The target is a bacterial Ig domain-containing protein from Lentilactobacillus.

Target sequence: MTGTKVTLYEGRKTIAKKKSSGNFSIKVTKPLNFKNKYHLLATKKGYTSKKINLKIIVKRIDYDAKIKQITNQIKAIKNQVKPLRQQVQAMEPFINALENDDPTSSDYQTALQQANGNAEAYEDQYNNLKAQIKADSNPLGLLYYQRQAYIYKSMQQYNGKVQL

Starting binder sequence: SLIKEKARPFFALAKKLRDAPEEERPALVEEVKAAFDEVKAAKAANDSLLSFSEQEILIYAIVLMDRVNENGGKLPIDEEQIEEMLSAD

Modelled complex:
């Protein structure tokens, strides 16, 4: 007399079997993928088969917290640098007029007034601000890289790699 | 921005590579590499301050190229992030 046969399926494929009369465990010889559908089929000669759909539970790393932490650091640097960038942007029309070096033009004279009569000092200030922006922005490169690496790992985790 | 102009086709080819059948991948990898070379050339030709989004674009492109070289084109691409970067500033 045969007992109940329990067969584990990955879609239509048989991946494990066991005969059981009670509590049981089934050994699987390959890793499972949570994107695949799994079910058990319990069969016994002369009886209606029973299908049990399975949910694979996967330990997940919370990359969202790491991404948020790095995003906050990026925001802090951007907020510190924004006023300097705004100042450089405001200076650029006057710098351009001074560099065109046409003292008879109204644009040049307006720029010279903005520079308090000292074009060289104004241009030095502009160049110093640009250098400060580069220095203060330098940490952003590593932060973008680190955040992108966590985004990549998060997407890989969602794309269905499963270990039992 | 010349960097953004060159980055747009690079990301489009990277998305195409992500979705491509196996037999199309080798030719697409070469197209992606060529498009990345144009992004690098745009960066090298740039004498202005990089915008925040340009810095992020360059880093994202480098990360994708690391994956292309290692994983044969299994690329986790976030299309919303890419469009935000390309349309910013």
């Amino acid at each position: 007399m045969t007992g109940t046969k329990v067969t584990l399926y990955e879609g239509r494929k048989t991946i494990a079997k066991k005969k059981s009369s009670g509590n049981f465990s089934i050994k699987v010889t390959k890793p499972l993928n949570f994107k695949n559908k799994y079910h058990l089929l319990a069969t016994k000669k002369g009886y209606t088969s029973k299908k049990i759909n399975l949910k694979i539970i996967v330990k997940r790393i919370d990359y969202d917290a790491k991404i948020k932490q790095i995003t906050n650091q990026i925001k802090a640097i951007k907020n510190q640098v924004k006023p300097l960038r705004q100042q450089v942007q405001a200076m650029e029309p006057f710098i351009n007029a001074l560099e065109n070096d046409d003292p008879t033009s109204s644009d040049y004279q307006t720029a010279l007034q903005q520079a308090n009569g000292n074009a060289e000092a104004y241009e030095d200030q502009y160049n110093n601000l640009k250098a400060q922006i580069k220095a203060d922005s330098n940490p952003l490169g590593l932060l973008y890289y680190q955040r992108q690496a966590y985004i990549y790992k998060s997407m890989q985790q969602y794309n269905g790699k499963v270990q039992l | 921005s010349l960097i953004k102009e060159k980055a747009r086709p690079f990301f489009a080819l990277a998305k195409k590579l992500r979705d491509a059948p196996e037999e199309e991948r080798p030719a697409l990898v070469e197209e992606v590499k060529a498009a990345f070379d144009e992004v690098k050339a745009a960066k090298a030709a740039n004498d202005s301050l990089l915008s925040f989004s340009e810095q992020e674009i360059l880093i994202y492109a480098i990360v994708l190229m690391d994956r292309v070289n290692e994983n044969g084109g299994k690329l986790p691409i976030d299309e919303e992030q890419i469009e935000e970067m390309l349309s910013a500033d």

All structures, and every gain, loss or neutral effect described here, are computed estimates rather than measurements.

The first mutant changes binder Glu56 to Arg. In the starting design, our initial incumbent, this helix 3 glutamate rests against target Tyr144 and forms a salt bridge with target Arg147. The change is predicted to weaken binding greatly and is discarded. No reliable bound arrangement emerges, probably because an attractive charge pair has become two neighboring positive charges.

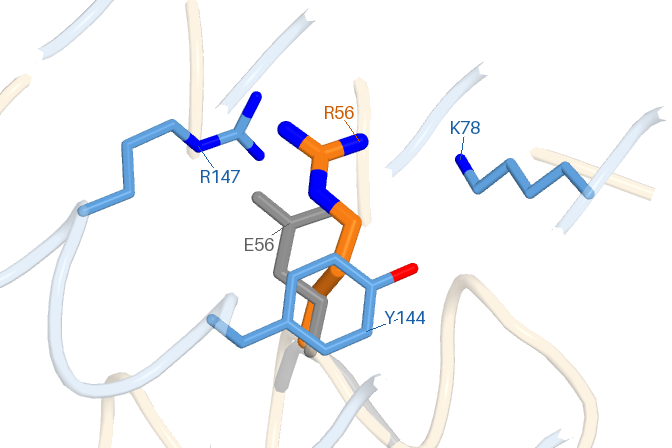
Glu56 to Arg is laid onto the incumbent's pose, with the old side chain gray, the new one orange, and target Lys78, Tyr144 and Arg147 blue. Throughout, dashed lines are the polar contacts of just the one model drawn; the text goes by what most predictions agree on, which may be fewer bonds.

Next, binder Ser51, a loop residue that only grazes target Arg85, changes to Met. The modelled effect on binding is negligible, and the incumbent stays. Methionine also just brushes Arg85, so its extra length seems to find nothing to grip.

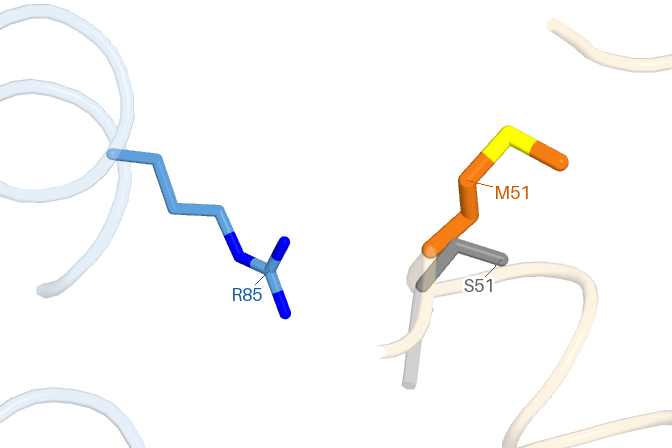
Ser51 to Met is shown beside target Arg85.

One mutant combines Leu49 to Val, Asn71 to Asp and Asp78 to Ala. The binder's loop residue Leu49 lies against target Lys130, Ile133 and Lys134, while Asn71 in helix 3 skims target Tyr152 and loop residue Asp78 skims target Met155. Predicted binding moves in neither direction, and none of the changes is kept. Val49 loses Lys134, and the other two new residues touch the target only lightly. Contacts gained elsewhere may compensate: binder Gln55 meets target Leu140 and hydrogen bonds to the backbone of target Ser137, and binder Leu75 settles against target Tyr152.

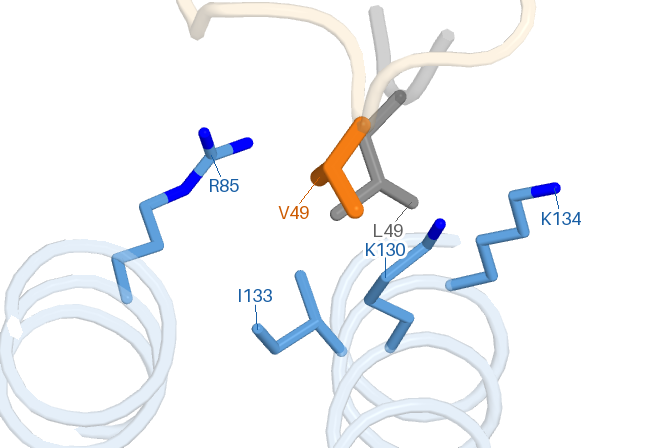
Leu49 to Val is shown with target Arg85, Lys130, Ile133 and Lys134.

Binder Ile77, in a loop and in faint contact with target Met155, changes to Val. This is expected to leave binding essentially as it is, so Ile77 remains. The shorter valine has no lasting contact with the target, which suggests that the original touch contributes little.

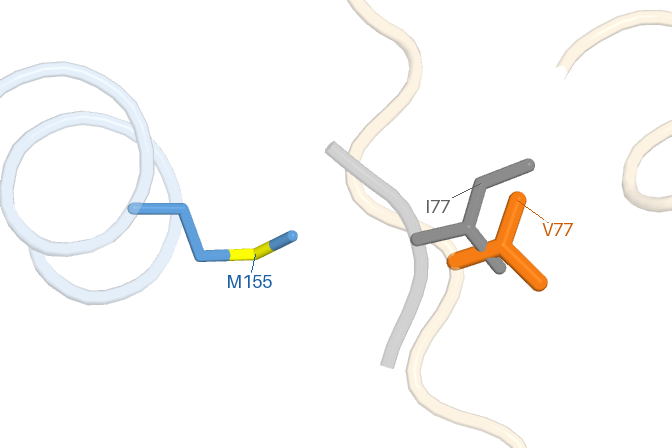
Ile77 to Val is shown near target Met155.

In helix 3, binder Val63 sits against target Tyr145 and Gln148, and the next change is Val63 to Tyr. The prediction is favorable, and this mutant becomes the incumbent. Tyrosine keeps both partners and also reaches target Ala149. Its broad ring probably covers a stretch of the target helix that valine is too short to bury.

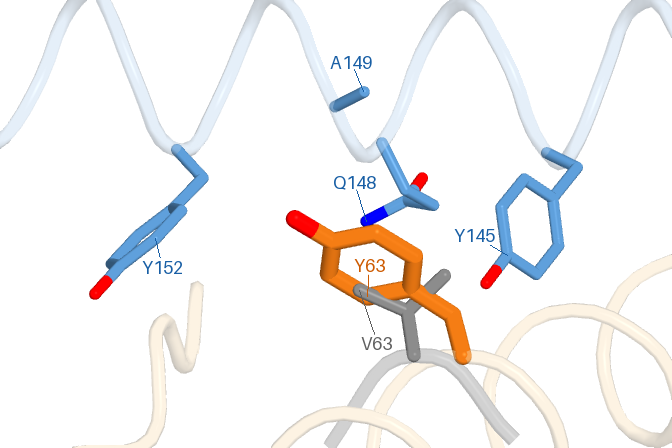
Val63 to Tyr is shown with target Tyr145, Gln148, Ala149 and Tyr152.

Leu49 to Ile, Phe52 to Tyr and Pro76 to Ser are then made together. Binder Leu49 contacts target Lys130, Ile133 and Lys134; Phe52 in helix 3 lies among target Lys78, Val81, Arg85 and Leu140; and loop residue Pro76 rests on target Tyr152. The direction of predicted binding is steeply downward, and the incumbent stands. No convincing complex forms, and the loss cannot be assigned to any one change.

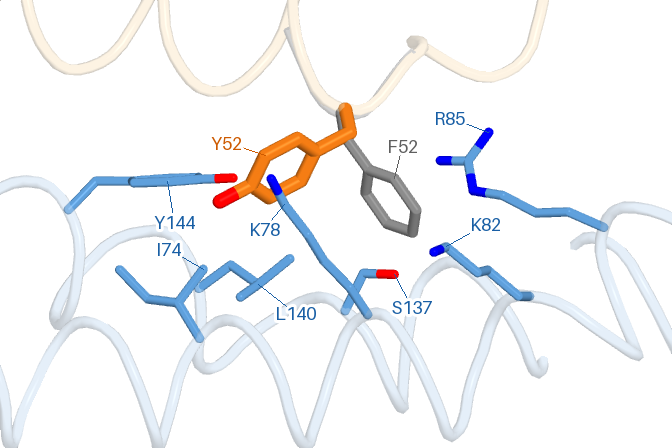
Phe52 to Tyr is laid onto the incumbent's pose near target Lys78, Arg85, Leu140 and Tyr144.

Binder Leu49 to Pro alters, on its own, the loop residue facing target Lys130, Ile133 and Lys134. It is computed to weaken binding severely and is dropped. The mutant has no dependable placement on the target. Since valine was tolerated here in an earlier combination, proline's restriction of the backbone is a likelier cause than its small size.

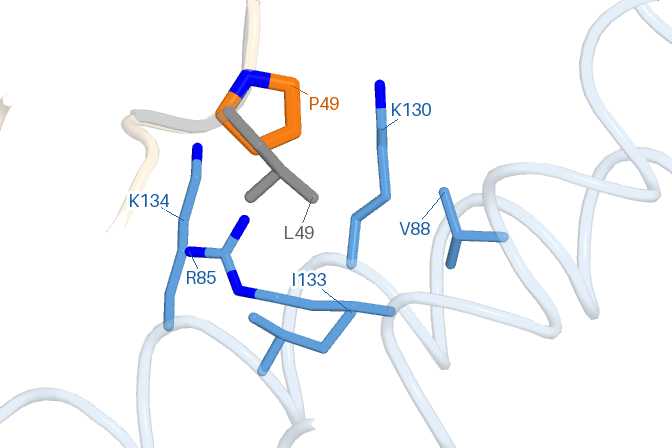
Leu49 to Pro is laid onto the incumbent's pose near target Arg85, Lys130, Ile133 and Lys134.

Binder Phe52 to Asp puts a small acid in place of the ring that contacts target Lys78, Val81, Arg85 and Leu140. It has no appreciable effect on modelled binding, and Phe52 is retained. Aspartate gives up Val81 and Leu140, stays against Lys78 and forms a salt bridge with Arg85. Charge pairing appears to repay the lost hydrophobic contact.

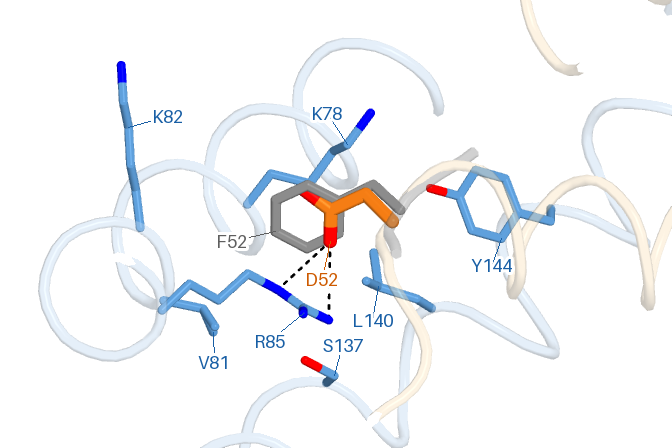
Phe52 to Asp is shown with target Lys78, Val81, Arg85 and Leu140.

Binder Ile59, which projects from helix 3 onto target Gly141, Tyr144 and Tyr145, changes to Val. Computed binding shifts neither up nor down, so the incumbent holds. Valine reaches the same residues, and binder Phe52 picks up target Lys82. A slightly smaller nonpolar side chain apparently serves this patch about as well.

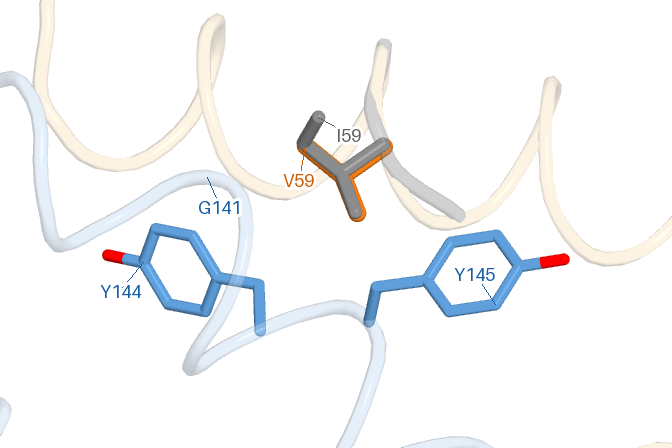
Ile59 to Val is shown against target Gly141, Tyr144 and Tyr145.

The next mutant carries Phe52 to Ile, Gln55 to Ile and Pro76 to Ile. Beforehand, binder Phe52 contacts target Lys78, Val81, Arg85 and Leu140, Gln55 in helix 3 only brushes target Ser137, Leu140 and Tyr144, and Pro76 meets target Tyr152. Together the changes are predicted to strengthen binding, and all three join Tyr63 in a new incumbent. Ile52 keeps only Lys78 and Arg85, but Ile55 sits firmly on Leu140 and Tyr144, and Ile76 spans target Tyr152, Met155 and Gln156. Added nonpolar burial at positions 55 and 76 is a plausible explanation, although no change is tested alone.

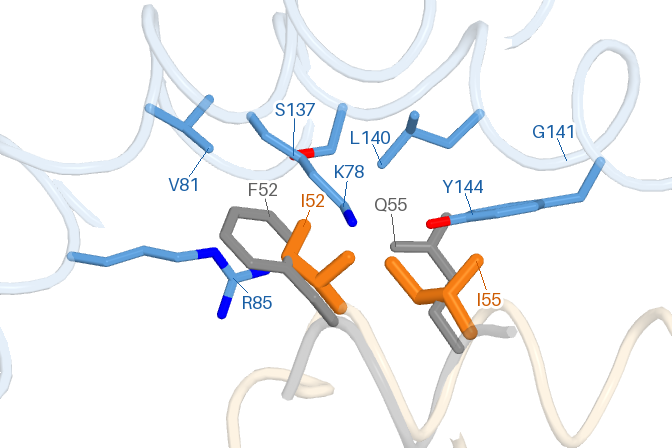
Phe52 to Ile and Gln55 to Ile are shown with target Lys78, Arg85, Leu140 and Tyr144.

Arg25 to Ser, Leu49 to Ile and Ile62 to Trp follow as a set. Binder Arg25 in helix 2 has no persistent target contact, Leu49 now rests on target Ile133 and Lys134, and Ile62 in helix 3 grazes target Tyr145. The prediction is strongly unfavorable, and the set is rejected. No trustworthy complex is available to explain why. Tryptophan may crowd the interface, and Ile49 has now appeared in two poor mutants, but neither suspect is isolated.

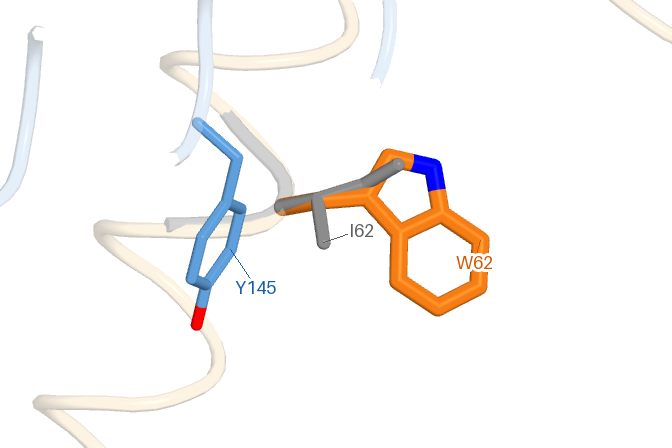
Ile62 to Trp is laid onto the incumbent's pose beside target Tyr145.

Binder Leu17, a helix 1 residue without a regular partner on the target, changes to Ile. Predicted binding stays level, and Leu17 is kept. Isoleucine likewise makes no sustained contact, though binder Leu49 gains one with target Arg85. A conservative swap outside the interface probably disturbs little.

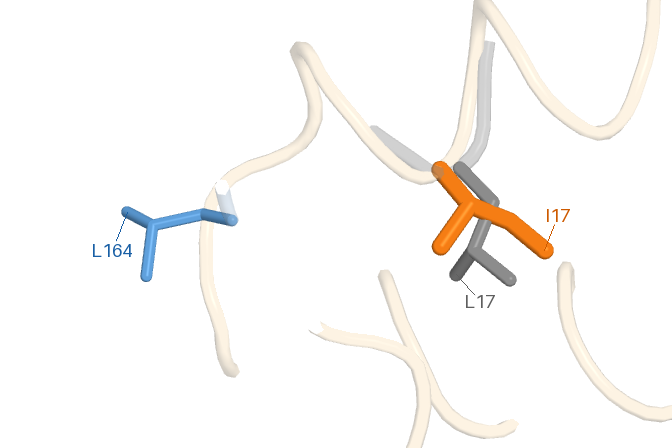
Leu17 to Ile is shown with target Leu164.

Binder Ile59 to Lys brings a charge to the position facing target Gly141, Tyr144 and Tyr145. The change is expected to weaken binding sharply and is not adopted. The mutant finds no convincing bound position. Isoleucine and valine both suit this patch, so the likely cost is burying a charge without a partner.

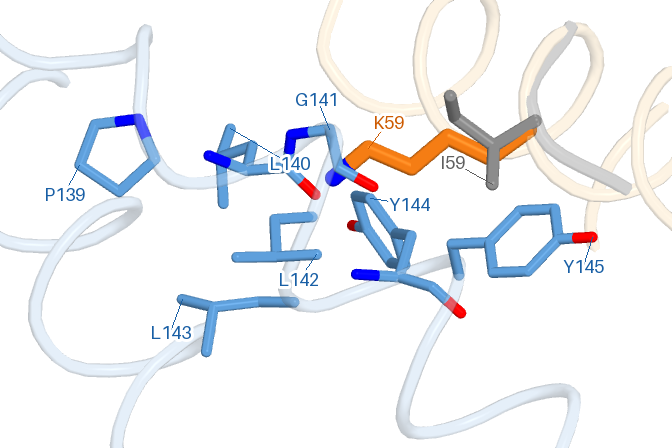
Ile59 to Lys is laid onto the incumbent's pose near target Leu140, Gly141, Tyr144 and Tyr145.

Back in helix 1, binder Leu17, still without stable target contact, changes to Arg. The modelled effect is highly unfavorable, and the incumbent remains. Arginine does not engage the target either, yet the binder shifts and its Asp78 loses contact with target Met155. Because isoleucine is tolerated, the charge may be upsetting the binder's own packing and acting on the interface indirectly.

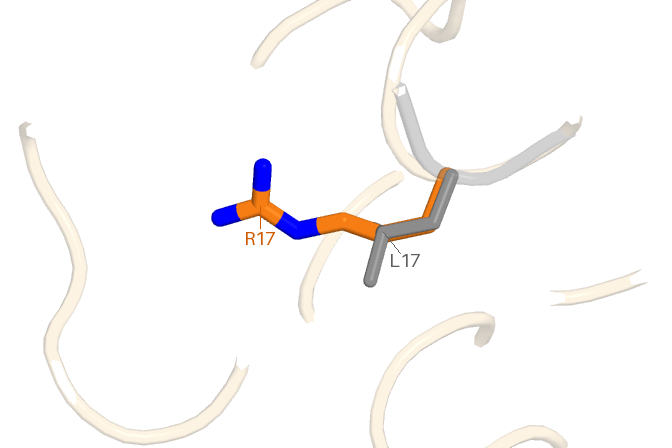
Leu17 to Arg is shown with the old binder laid onto the new pose and no target residue near enough to draw.

Another mutant joins Ile52 to Glu, Ile55 to Leu and Leu75 to Tyr. Binder Ile52 lies against target Lys78 and Arg85, Ile55 covers target Leu140 and Tyr144, and loop residue Leu75 lightly touches target Tyr152. The direction of computed binding is downward, so the changes are set aside. Glu52 and Leu55 preserve the old contacts, and Glu52 adds a salt bridge to Arg85. However, Tyr75 has no hold on the target, and binder Tyr63 and Arg67 both lose Tyr152. That loss may outweigh the salt bridge, though which change causes it is unknown.

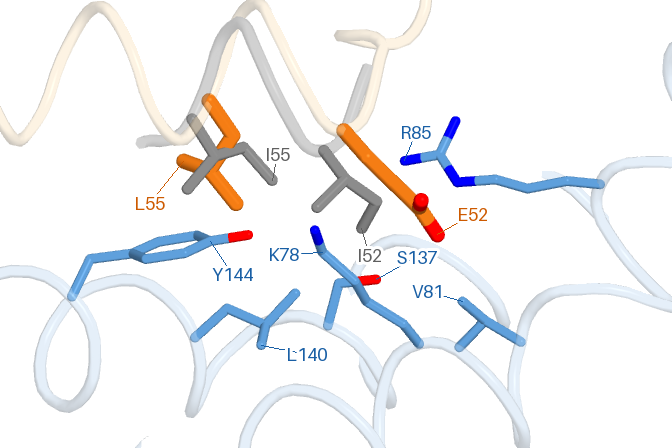
Ile52 to Glu and Ile55 to Leu are shown with target Lys78, Arg85, Leu140 and Tyr144.

Leu75 to Tyr, Ile76 to Val and Asp78 to Ser all fall in one binder loop. There, Leu75 skims target Tyr152, Ile76 covers target Tyr152, Met155 and Gln156, and Asp78 leans on Met155. The combination is predicted to weaken binding greatly and is discarded. With no reliable complex the cause is uncertain, but shortening two contacting side chains while enlarging their neighbor could unseat the loop.

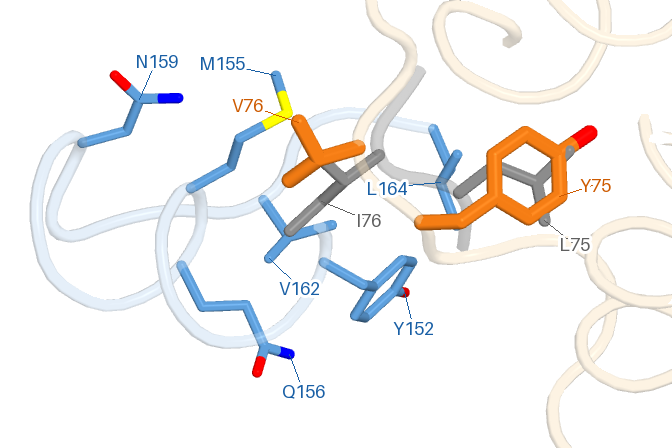
Ile76 to Val and Leu75 to Tyr are laid onto the incumbent's pose near target Tyr152, Met155 and Gln156.

Ala20 to Glu, Glu56 to Val and Asp66 to Val are made together. The binder's loop residue Ala20 has no regular target contact, whereas in helix 3 Glu56 touches target Tyr144 and pairs with target Arg147, and Asp66 hydrogen bonds to target Tyr145. The computed result is very unfavorable, and the incumbent is unchanged. No credible bound structure emerges. Valine can make neither the salt bridge nor the hydrogen bond, which probably matters, although the three effects cannot be separated.

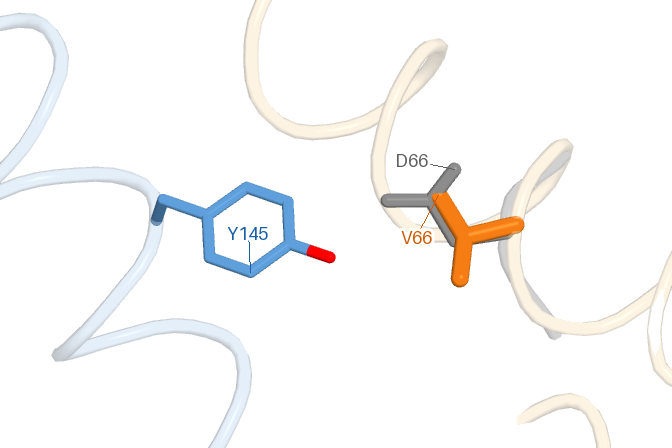
Asp66 to Val is laid onto the incumbent's pose beside target Tyr145.

The best design overall therefore carries Phe52 to Ile, Gln55 to Ile, Val63 to Tyr and Pro76 to Ile. Its interface is modelled with confidence, and its predicted binding is far better than that of the starting design.

Final binder sequence: SLIKEKARPFFALAKKLRDAPEEERPALVEEVKAAFDEVKAAKAANDSLLSISEIEILIYAIYLMDRVNENGGKLIIDEEQIEEMLSAD

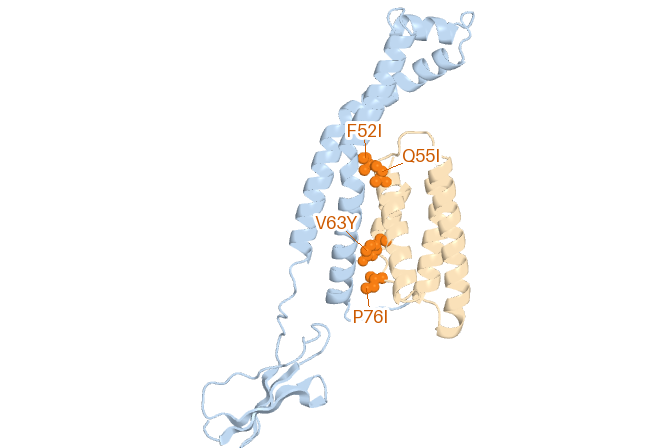
The whole final complex shows the target in pale blue and the binder in pale orange, with side chains that differ from the start as orange spheres.

For this target, the predictions favor a binder that lays nonpolar and aromatic side chains along the helical surface from target Leu140 to Gln156. Binder position 59 suits isoleucine or valine against target Gly141, Tyr144 and Tyr145, and tyrosine at position 63, reaching from target Tyr145 to Tyr152, is the only gain traced to a single change. Isoleucines at binder positions 52, 55 and 76 are favored as a group, though position 52 also accepts an aspartate paired with target Arg85. The best design also preserves its polar links: binder Glu56 to target Arg147, binder Asp66 to target Tyr145, and binder Gln81 to target Gln148.

The predictions disfavor positive charge at binder positions 56 and 59, proline at 49, and arginine at 17, even though that site lies outside the interface. They also argue against combinations that strip the acids from positions 56 and 66 or loosen the binder's hold around target Tyr152 and Met155.